Student: How does a nanobody grip a mostly helical surface where greasy side chains lie among charged ones?

Tutor: It has to cover the hydrocarbon without stranding polar groups away from water. The target here is a DUF2384 domain-containing protein from Acaryochloridaceae. Every structure and outcome we discuss is computed, not measured.

Student: These are the starting sequences, numbered sequentially rather than by an antibody scheme.

Target: MLNLPDSFDRFLTPEECAQIDQTLLPARDRFSIRIAVYSWRYLQEVSQGLGIGIAELQPQQIEDWLRQDSSLQANELADESFMDLFGRLLISSLVPLHKIAQQDSVEIEALTLPQIISWFENQVKATL

Nanobody: QVQLVESGGGVVQTGDSLMLSCTVSGHTFNINVTGWFRQTPRKQREFVAAILFEIGYTIYGNSVKGRFTVSRDNAKNMVYLRMNSLKPEDTAVYFCAVSENSGFFLFEVGDFNYWGQGTQVTVSS

Structure prediction before any mutation:
Amino acid sequence: MLNLPDSFDRFLTPEECAQIDQTLLPARDRFSIRIAVYSWRYLQEVSQGLGIGIAELQPQQIEDWLRQDSSLQANELADESFMDLFGRLLISSLVPLHKIAQQDSVEIEALTLPQIISWFENQVKATL
Amino acid sequence: QVQLVESGGGVVQTGDSLMLSCTVSGHTFNINVTGWFRQTPRKQREFVAAILFEIGYTIYGNSVKGRFTVSRDNAKNMVYLRMNSLKPEDTAVYFCAVSENSGFFLFEVGDFNYWGQGTQVTVSS
Repeated sequence: MLNLPDSFDRFLTPEECAQIDQTLLPARDRFSIRIAVYSWRYLQEVSQGLGIGIAELQPQQIEDWLRQDSSLQANELADESFMDLFGRLLISSLVPLHKIAQQDSVEIEALTLPQIISWFENQVKATL
Repeated sequence: QVQLVESGGGVVQTGDSLMLSCTVSGHTFNINVTGWFRQTPRKQREFVAAILFEIGYTIYGNSVKGRFTVSRDNAKNMVYLRMNSLKPEDTAVYFCAVSENSGFFLFEVGDFNYWGQGTQVTVSS
């Protein structure tokens, strides 16, 4: 299980948590959806701060943003190991986010929670 | 089935460059990530670098960032690791690995489905 600080749970609304929990997906897959939504929202902050679309963000730009994020630096649990892990998580999230956006012919910024859930549900079916 | 063969290892000196190659063959649909790991005696495998299929983004371990470059040649089903400014600490067996996982990657050993046998890199001081 990923060791995310408690502050990361604040990027999901109670309604969104309920939508994810109402799926019939295994707990591991529901956790993956939570990470996808959190990453998607964090990447929107990066995008807005740099004036660059999410699809055009480069790995170094994301890493640089993380290292200068004062909200993460104030968190005593966010050591160098955590920052490295979170950076990898954000960059890797672009794989499913990009695929979902392409499938639905929208920008990553325009994705919705149902689109993200549906993609993960389809991935589970494909592996069965 | 899927087979990975690393090549290009050897003995070099501190400050030298070396390029490793990984040939990926066999059943290959849905490969999403190709990565490099390394292992020294009595330690677990350490993530070195990866390249994400389709988007082409690269990710590096902190100890190699700025010195190593991963790249891919899809026409040849090859993945490369260019290692510059080698240090004695880079001495290890280097493994190529692929993942068919479509979900999130933390670039841990468990994220990868198929592994090569490894190639030795030795950096003399």

The first design swaps L52Y and I59V in the nanobody's CDR2. What happens?

Tutor: L52 rests against target V95, and I59 against target I91. The pair is predicted to be deleterious, so the start remains the running best. No reliable pose emerges, leaving the cause open.

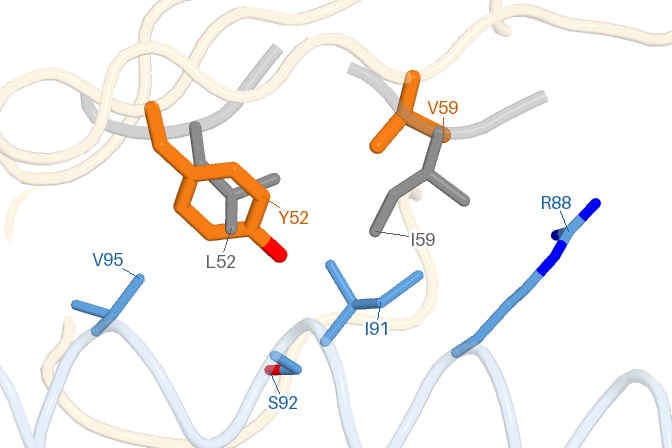
L52Y and I59V near target I91 and V95, with old side chains gray, new ones orange and target residues blue. The close-ups each come from a single predicted structure, whose polar contacts are dashed; the text follows the consensus of the predictions, so the two can differ.

Student: What about Y57K in CDR2 with G103L in CDR3?

Tutor: Y57 hydrogen-bonds to the backbone of target A55 and L57 and leans on target P59 and L94, while G103 grazes target P96. These swaps are predicted to boost binding greatly, and both enter the running best. K57 keeps the backbone bonds and the proline contact, and L103 reaches target F120, though nanobody F47 loses target R88. Lysine's amine may suit backbone carbonyls and leucine may bury more surface, but the credit cannot be divided.

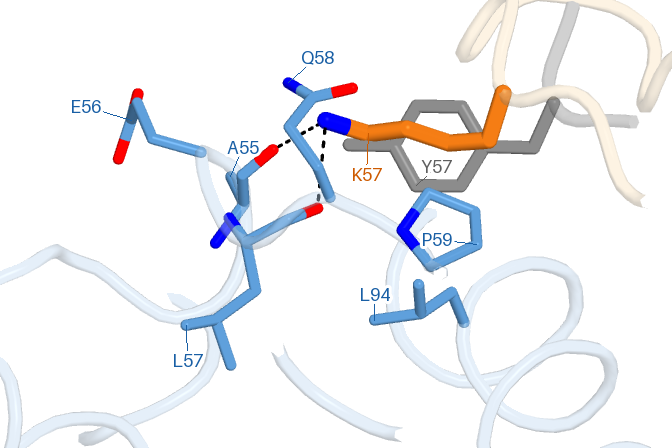
Y57K beside target A55, L57, P59 and L94.

Student: On that background, L52Y with L103V?

Tutor: L52 now touches target I91 and V95, and L103 meets target F120. The result is predicted to be severely damaging. Without a trustworthy pose, I can only suggest that tyrosine fits poorly or valine falls short.

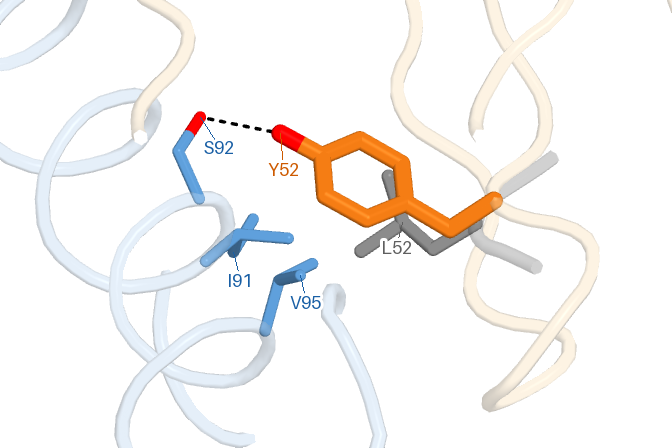
L52Y near target I91, S92 and V95.

Student: And S102D with F105P, both in CDR3?

Tutor: S102 skims target P96, W119 and Q123, while F105 lies against target S92 and bonds to it through its own backbone. The combination is predicted to be neutral and is not kept. D102 meets target V95 and forms a salt bridge with target K99, which nanobody N32 releases. P105 retains both S92 interactions, presumably bonding through its carbonyl. Gains and losses may cancel.

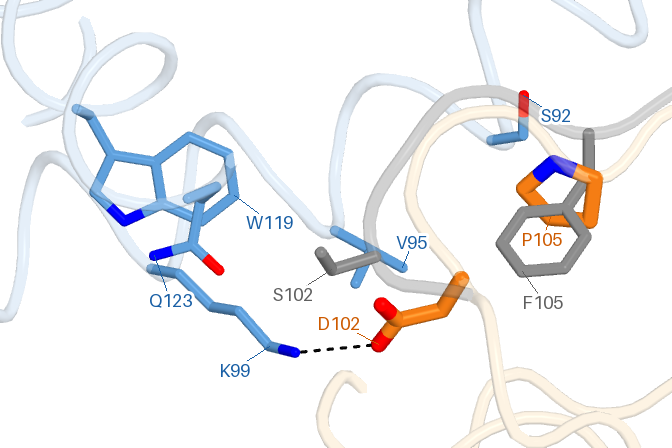
F105P and S102D near target S92, V95 and K99.

Student: Suppose V33A in CDR1 accompanies K57Y.

Tutor: V33 has no lasting target contact, and K57 bonds to the backbone of target A55 and L57. Binding is predicted to diminish. The tyrosine touches more of the target, including I91 and L94, but loses the A55 bond. That bond may matter more than added surface, or V33A may unsettle the nanobody itself.

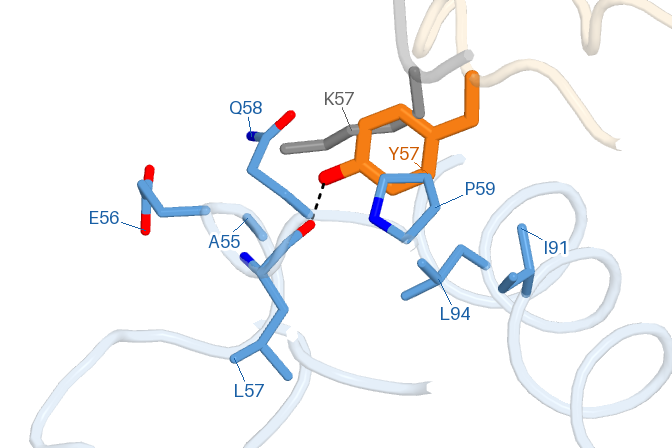
K57Y among target A55, L57, P59, I91 and L94.

Student: What if CDR3 trades residues, F104L and L106F?

Tutor: F104 nestles among target S32, I35, A36, L89, S93 and F120. L106 covers target L85 and L89, with a backbone bond to target R88. The trade is predicted to be tolerated, with no gain, so it is dropped. L104 gives up that pocket and makes a backbone bond to target S92. F106 loses the R88 bond but adds target L2, and nanobody F47 regains target R88, perhaps compensating.

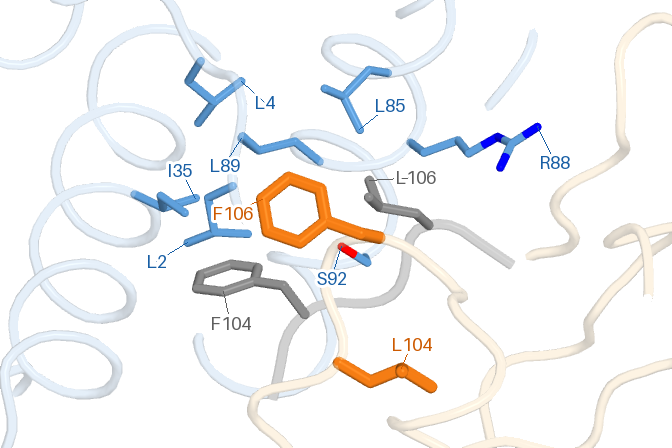
F104L and L106F near target L2, I35, L85, L89 and S92.

Student: How do L52D and F105V fare?

Tutor: L52 sits on target I91 and V95, and F105 on target S92. Together they are predicted to be strongly deleterious. The pose is undetermined, but a carboxylate against hydrocarbon would plausibly pay heavily for shedding water.

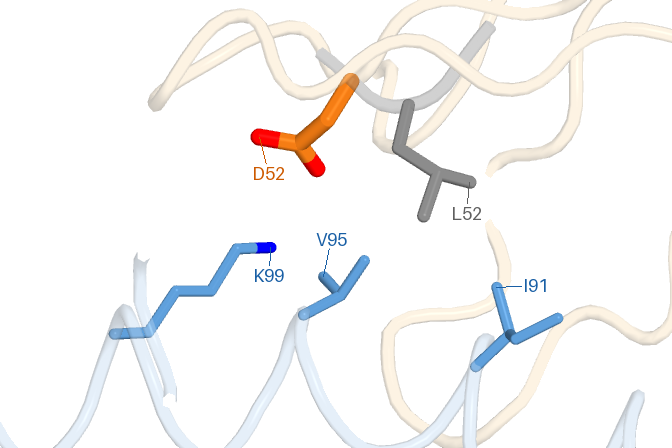
L52D near target I91, V95 and K99.

Student: Then L52I with K57L?

Tutor: L52 spans target I91 and V95, while K57 bonds to the target backbone. This design is predicted to be damaging. I52 keeps only V95. The leucine at 57 touches target Q58 and P59, but its side chain cannot hydrogen-bond. Either loss could contribute.

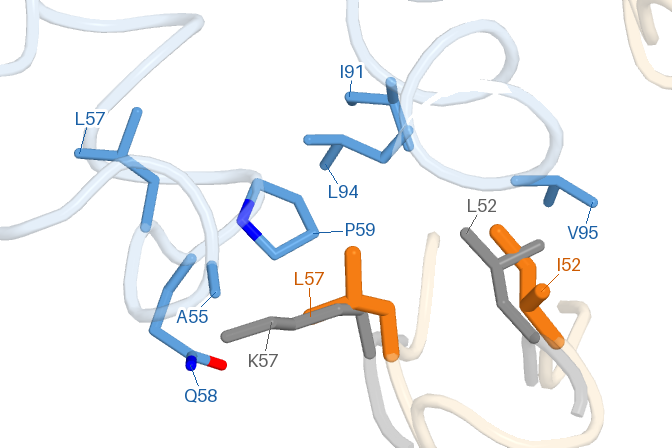
K57L and L52I near target A55, L57, P59, I91 and V95.

Student: L52A with L103I?

Tutor: Those leucines contact target I91 and V95, and target F120, respectively. Replacing them is predicted to diminish binding. A52 only brushes target V95, and I103 only brushes target S32, suggesting that reach and branching matter as well as greasiness.

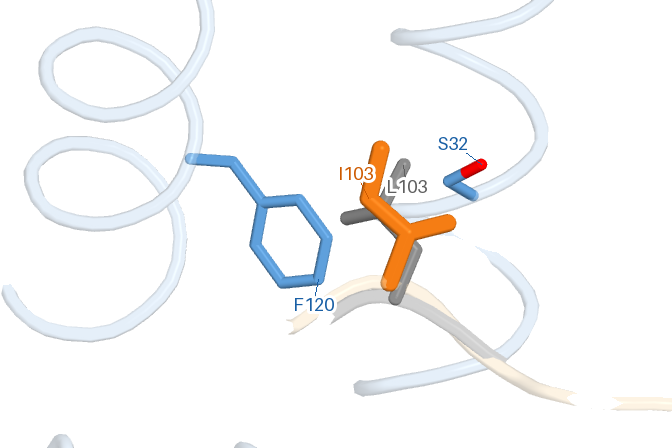
L103I near target S32 and F120.

Student: And L52N with L103F?

Tutor: The same leucines go, from the same target partners, I91, V95 and F120. The change is predicted to be highly deleterious. No dependable pose shows whether the polar amide or the larger ring is responsible.

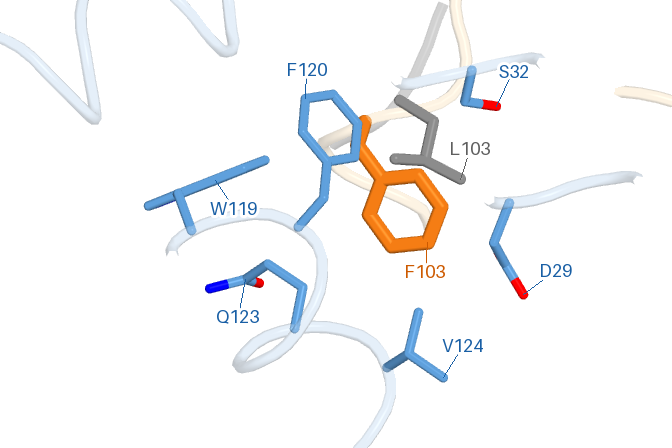
L103F near target S32, W119 and F120.

Student: What do I59Y and F104Y do?

Tutor: I59 touches target R88 and I91, and F104 fills the pocket around target I35, L89 and F120. The tyrosines are predicted to be damaging. The nanobody shifts, Y59 keeps only R88, and Y104 just skirts target S92. K57 loses its backbone bonds and takes over the salt bridge to target E63 from nanobody K65. Perhaps the largely nonpolar pocket disfavors a hydroxyl.

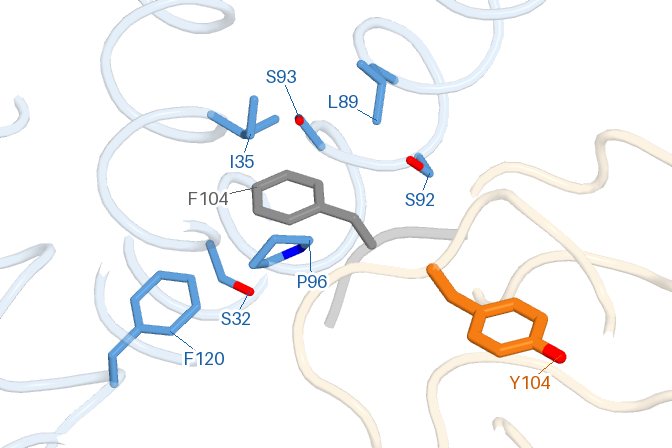
F104Y near target I35, L89, S92 and F120.

Student: How about K57Y with F105V?

Tutor: K57 holds the backbone of target A55 and L57, and F105 lies against target S92. Binding is predicted to diminish sharply. Y57 keeps both bonds and adds one to target Q58, so lost bonds at 57 cannot explain this. V105 keeps its backbone bond but loses the snug S92 contact, and nanobody L106 loses its bond to target R88. Valine may distort the loop, though it is never tested alone.

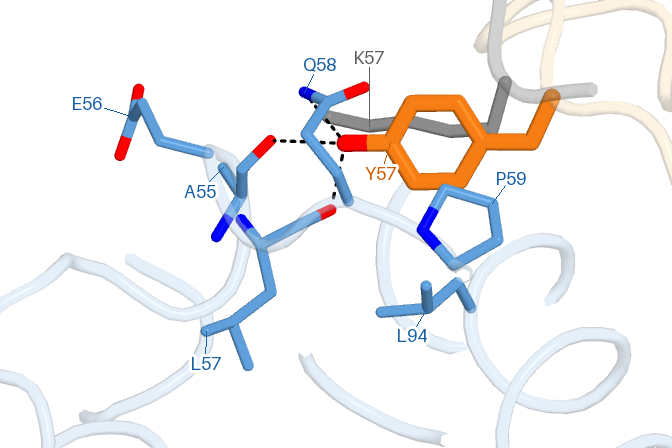
K57Y beside target A55, L57, Q58 and P59.

Student: N32V in CDR1, with S102T?

Tutor: N32 touches target V95 and hydrogen-bonds to target K99, while S102 lightly meets target P96, W119 and Q123. These swaps are predicted to be neutral and are left behind. V32 keeps V95 but loses the bond, and T102 settles against target W119. That bond seems dispensable, or else is offset.

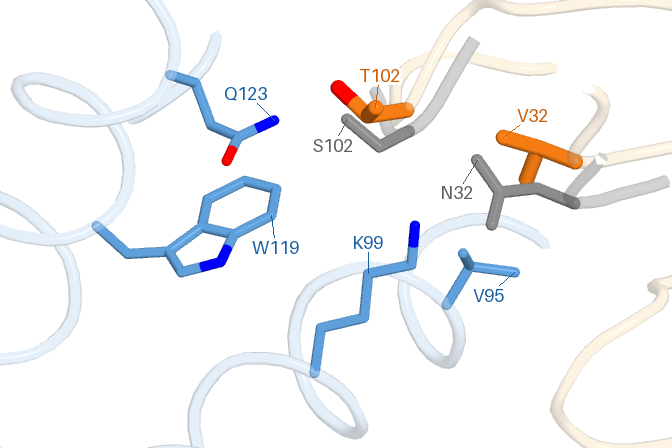
S102T and N32V near target V95, K99 and W119.

Student: And I31V in CDR1 with S102D?

Tutor: I31 has no persistent target contact, and S102 only grazes target P96, W119 and Q123. The pair is predicted to be beneficial, and both join the running best. V31 stays uninvolved, while D102 touches target V95 and pairs with target K99. Nanobody N32 lets go of both, and nanobody E54 gains target V95 and a hydrogen bond to target H98. Charge pairing is a likely contributor, but the same bridge came with no net gain alongside F105P, and I31V may act indirectly.

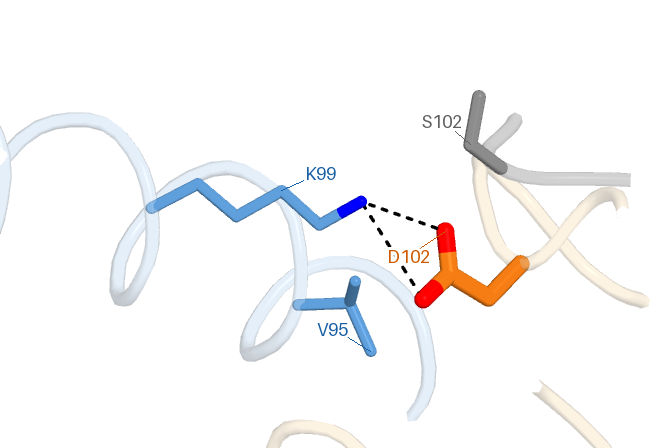
S102D near target V95 and K99, with the old binder laid onto the new pose.

Student: From there, L52W with K57H?

Tutor: L52 contacts target V95, and K57 still bonds to the backbone of target A55 and L57. This is predicted to be very damaging. The pose moves, with W52 touching target S92 and V95. H57 keeps only target P59, and nanobody E54 loses target V95 and H98. Tryptophan may be too bulky, and histidine too short.

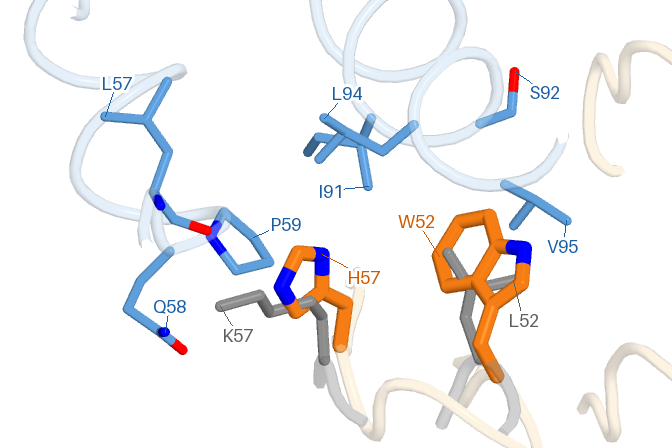
K57H and L52W near target L57, P59, S92 and V95.

Student: What about E100V and N101S in CDR3?

Tutor: Neither original residue steadily touches the target. The swaps are predicted to be deleterious. The replacements make no steady contact either, yet nanobody E54 loses target V95 and H98, while nanobody N32 and L103 regain target K99 and F120. Direct contacts do not explain the outcome, though loop shape might.

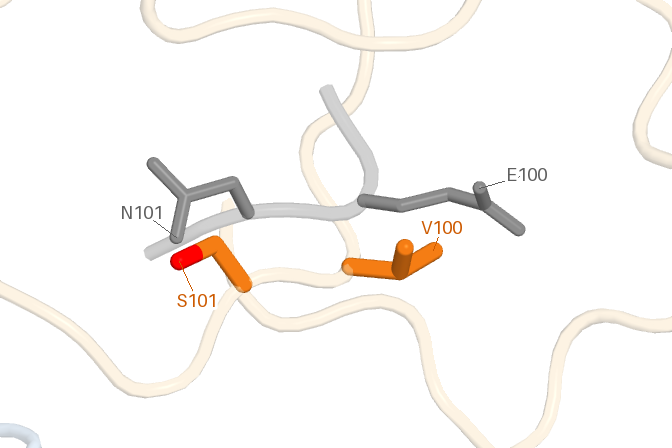
N101S and E100V, with no target residue close enough to be drawn.

Student: Which design is best overall?

Tutor: The one carrying I31V, Y57K, S102D and G103L. It is predicted to be far more advantageous than the start, though confidence in its interface is only moderate.

Final nanobody: QVQLVESGGGVVQTGDSLMLSCTVSGHTFNVNVTGWFRQTPRKQREFVAAILFEIGKTIYGNSVKGRFTVSRDNAKNMVYLRMNSLKPEDTAVYFCAVSENDLFFLFEVGDFNYWGQGTQVTVSS

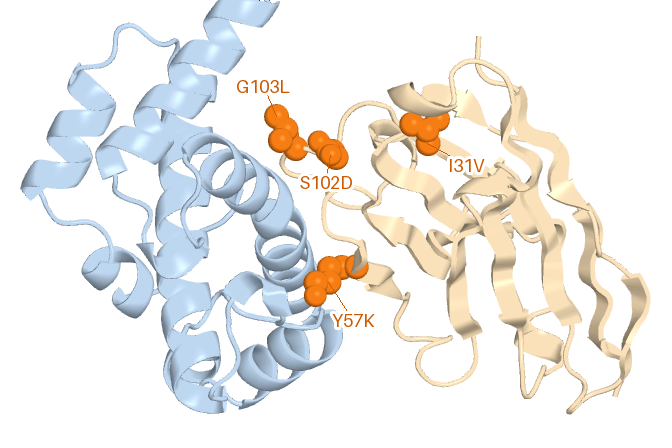
The whole final complex, with the target pale blue, the binder pale orange and side chains that differ from the start as orange spheres.

Student: So what does this target want?

Tutor: The predictions favor a nonpolar center with matched charges around it. Nanobody L52, I55 and I59 cover target I91, L94 and V95. In CDR3, L103 now meets target P96 and W119, F104 fills the pocket by target I35, L89 and F120, and L106 covers target L85 and L89. The backbone at nanobody 105 and 106 bonds to target S92 and R88.

At the edges, they favor lysine at 57 for the backbone of target A55 and L57, K65 opposite target E63, and acids at 54 and 102 facing target H98 and K99.

They disfavor replacing leucine at 52 or 103, tyrosine at 104, valine at 105, and assuming that residues without contacts are free to change. Since every design paired its swaps, each single-position preference remains an inference.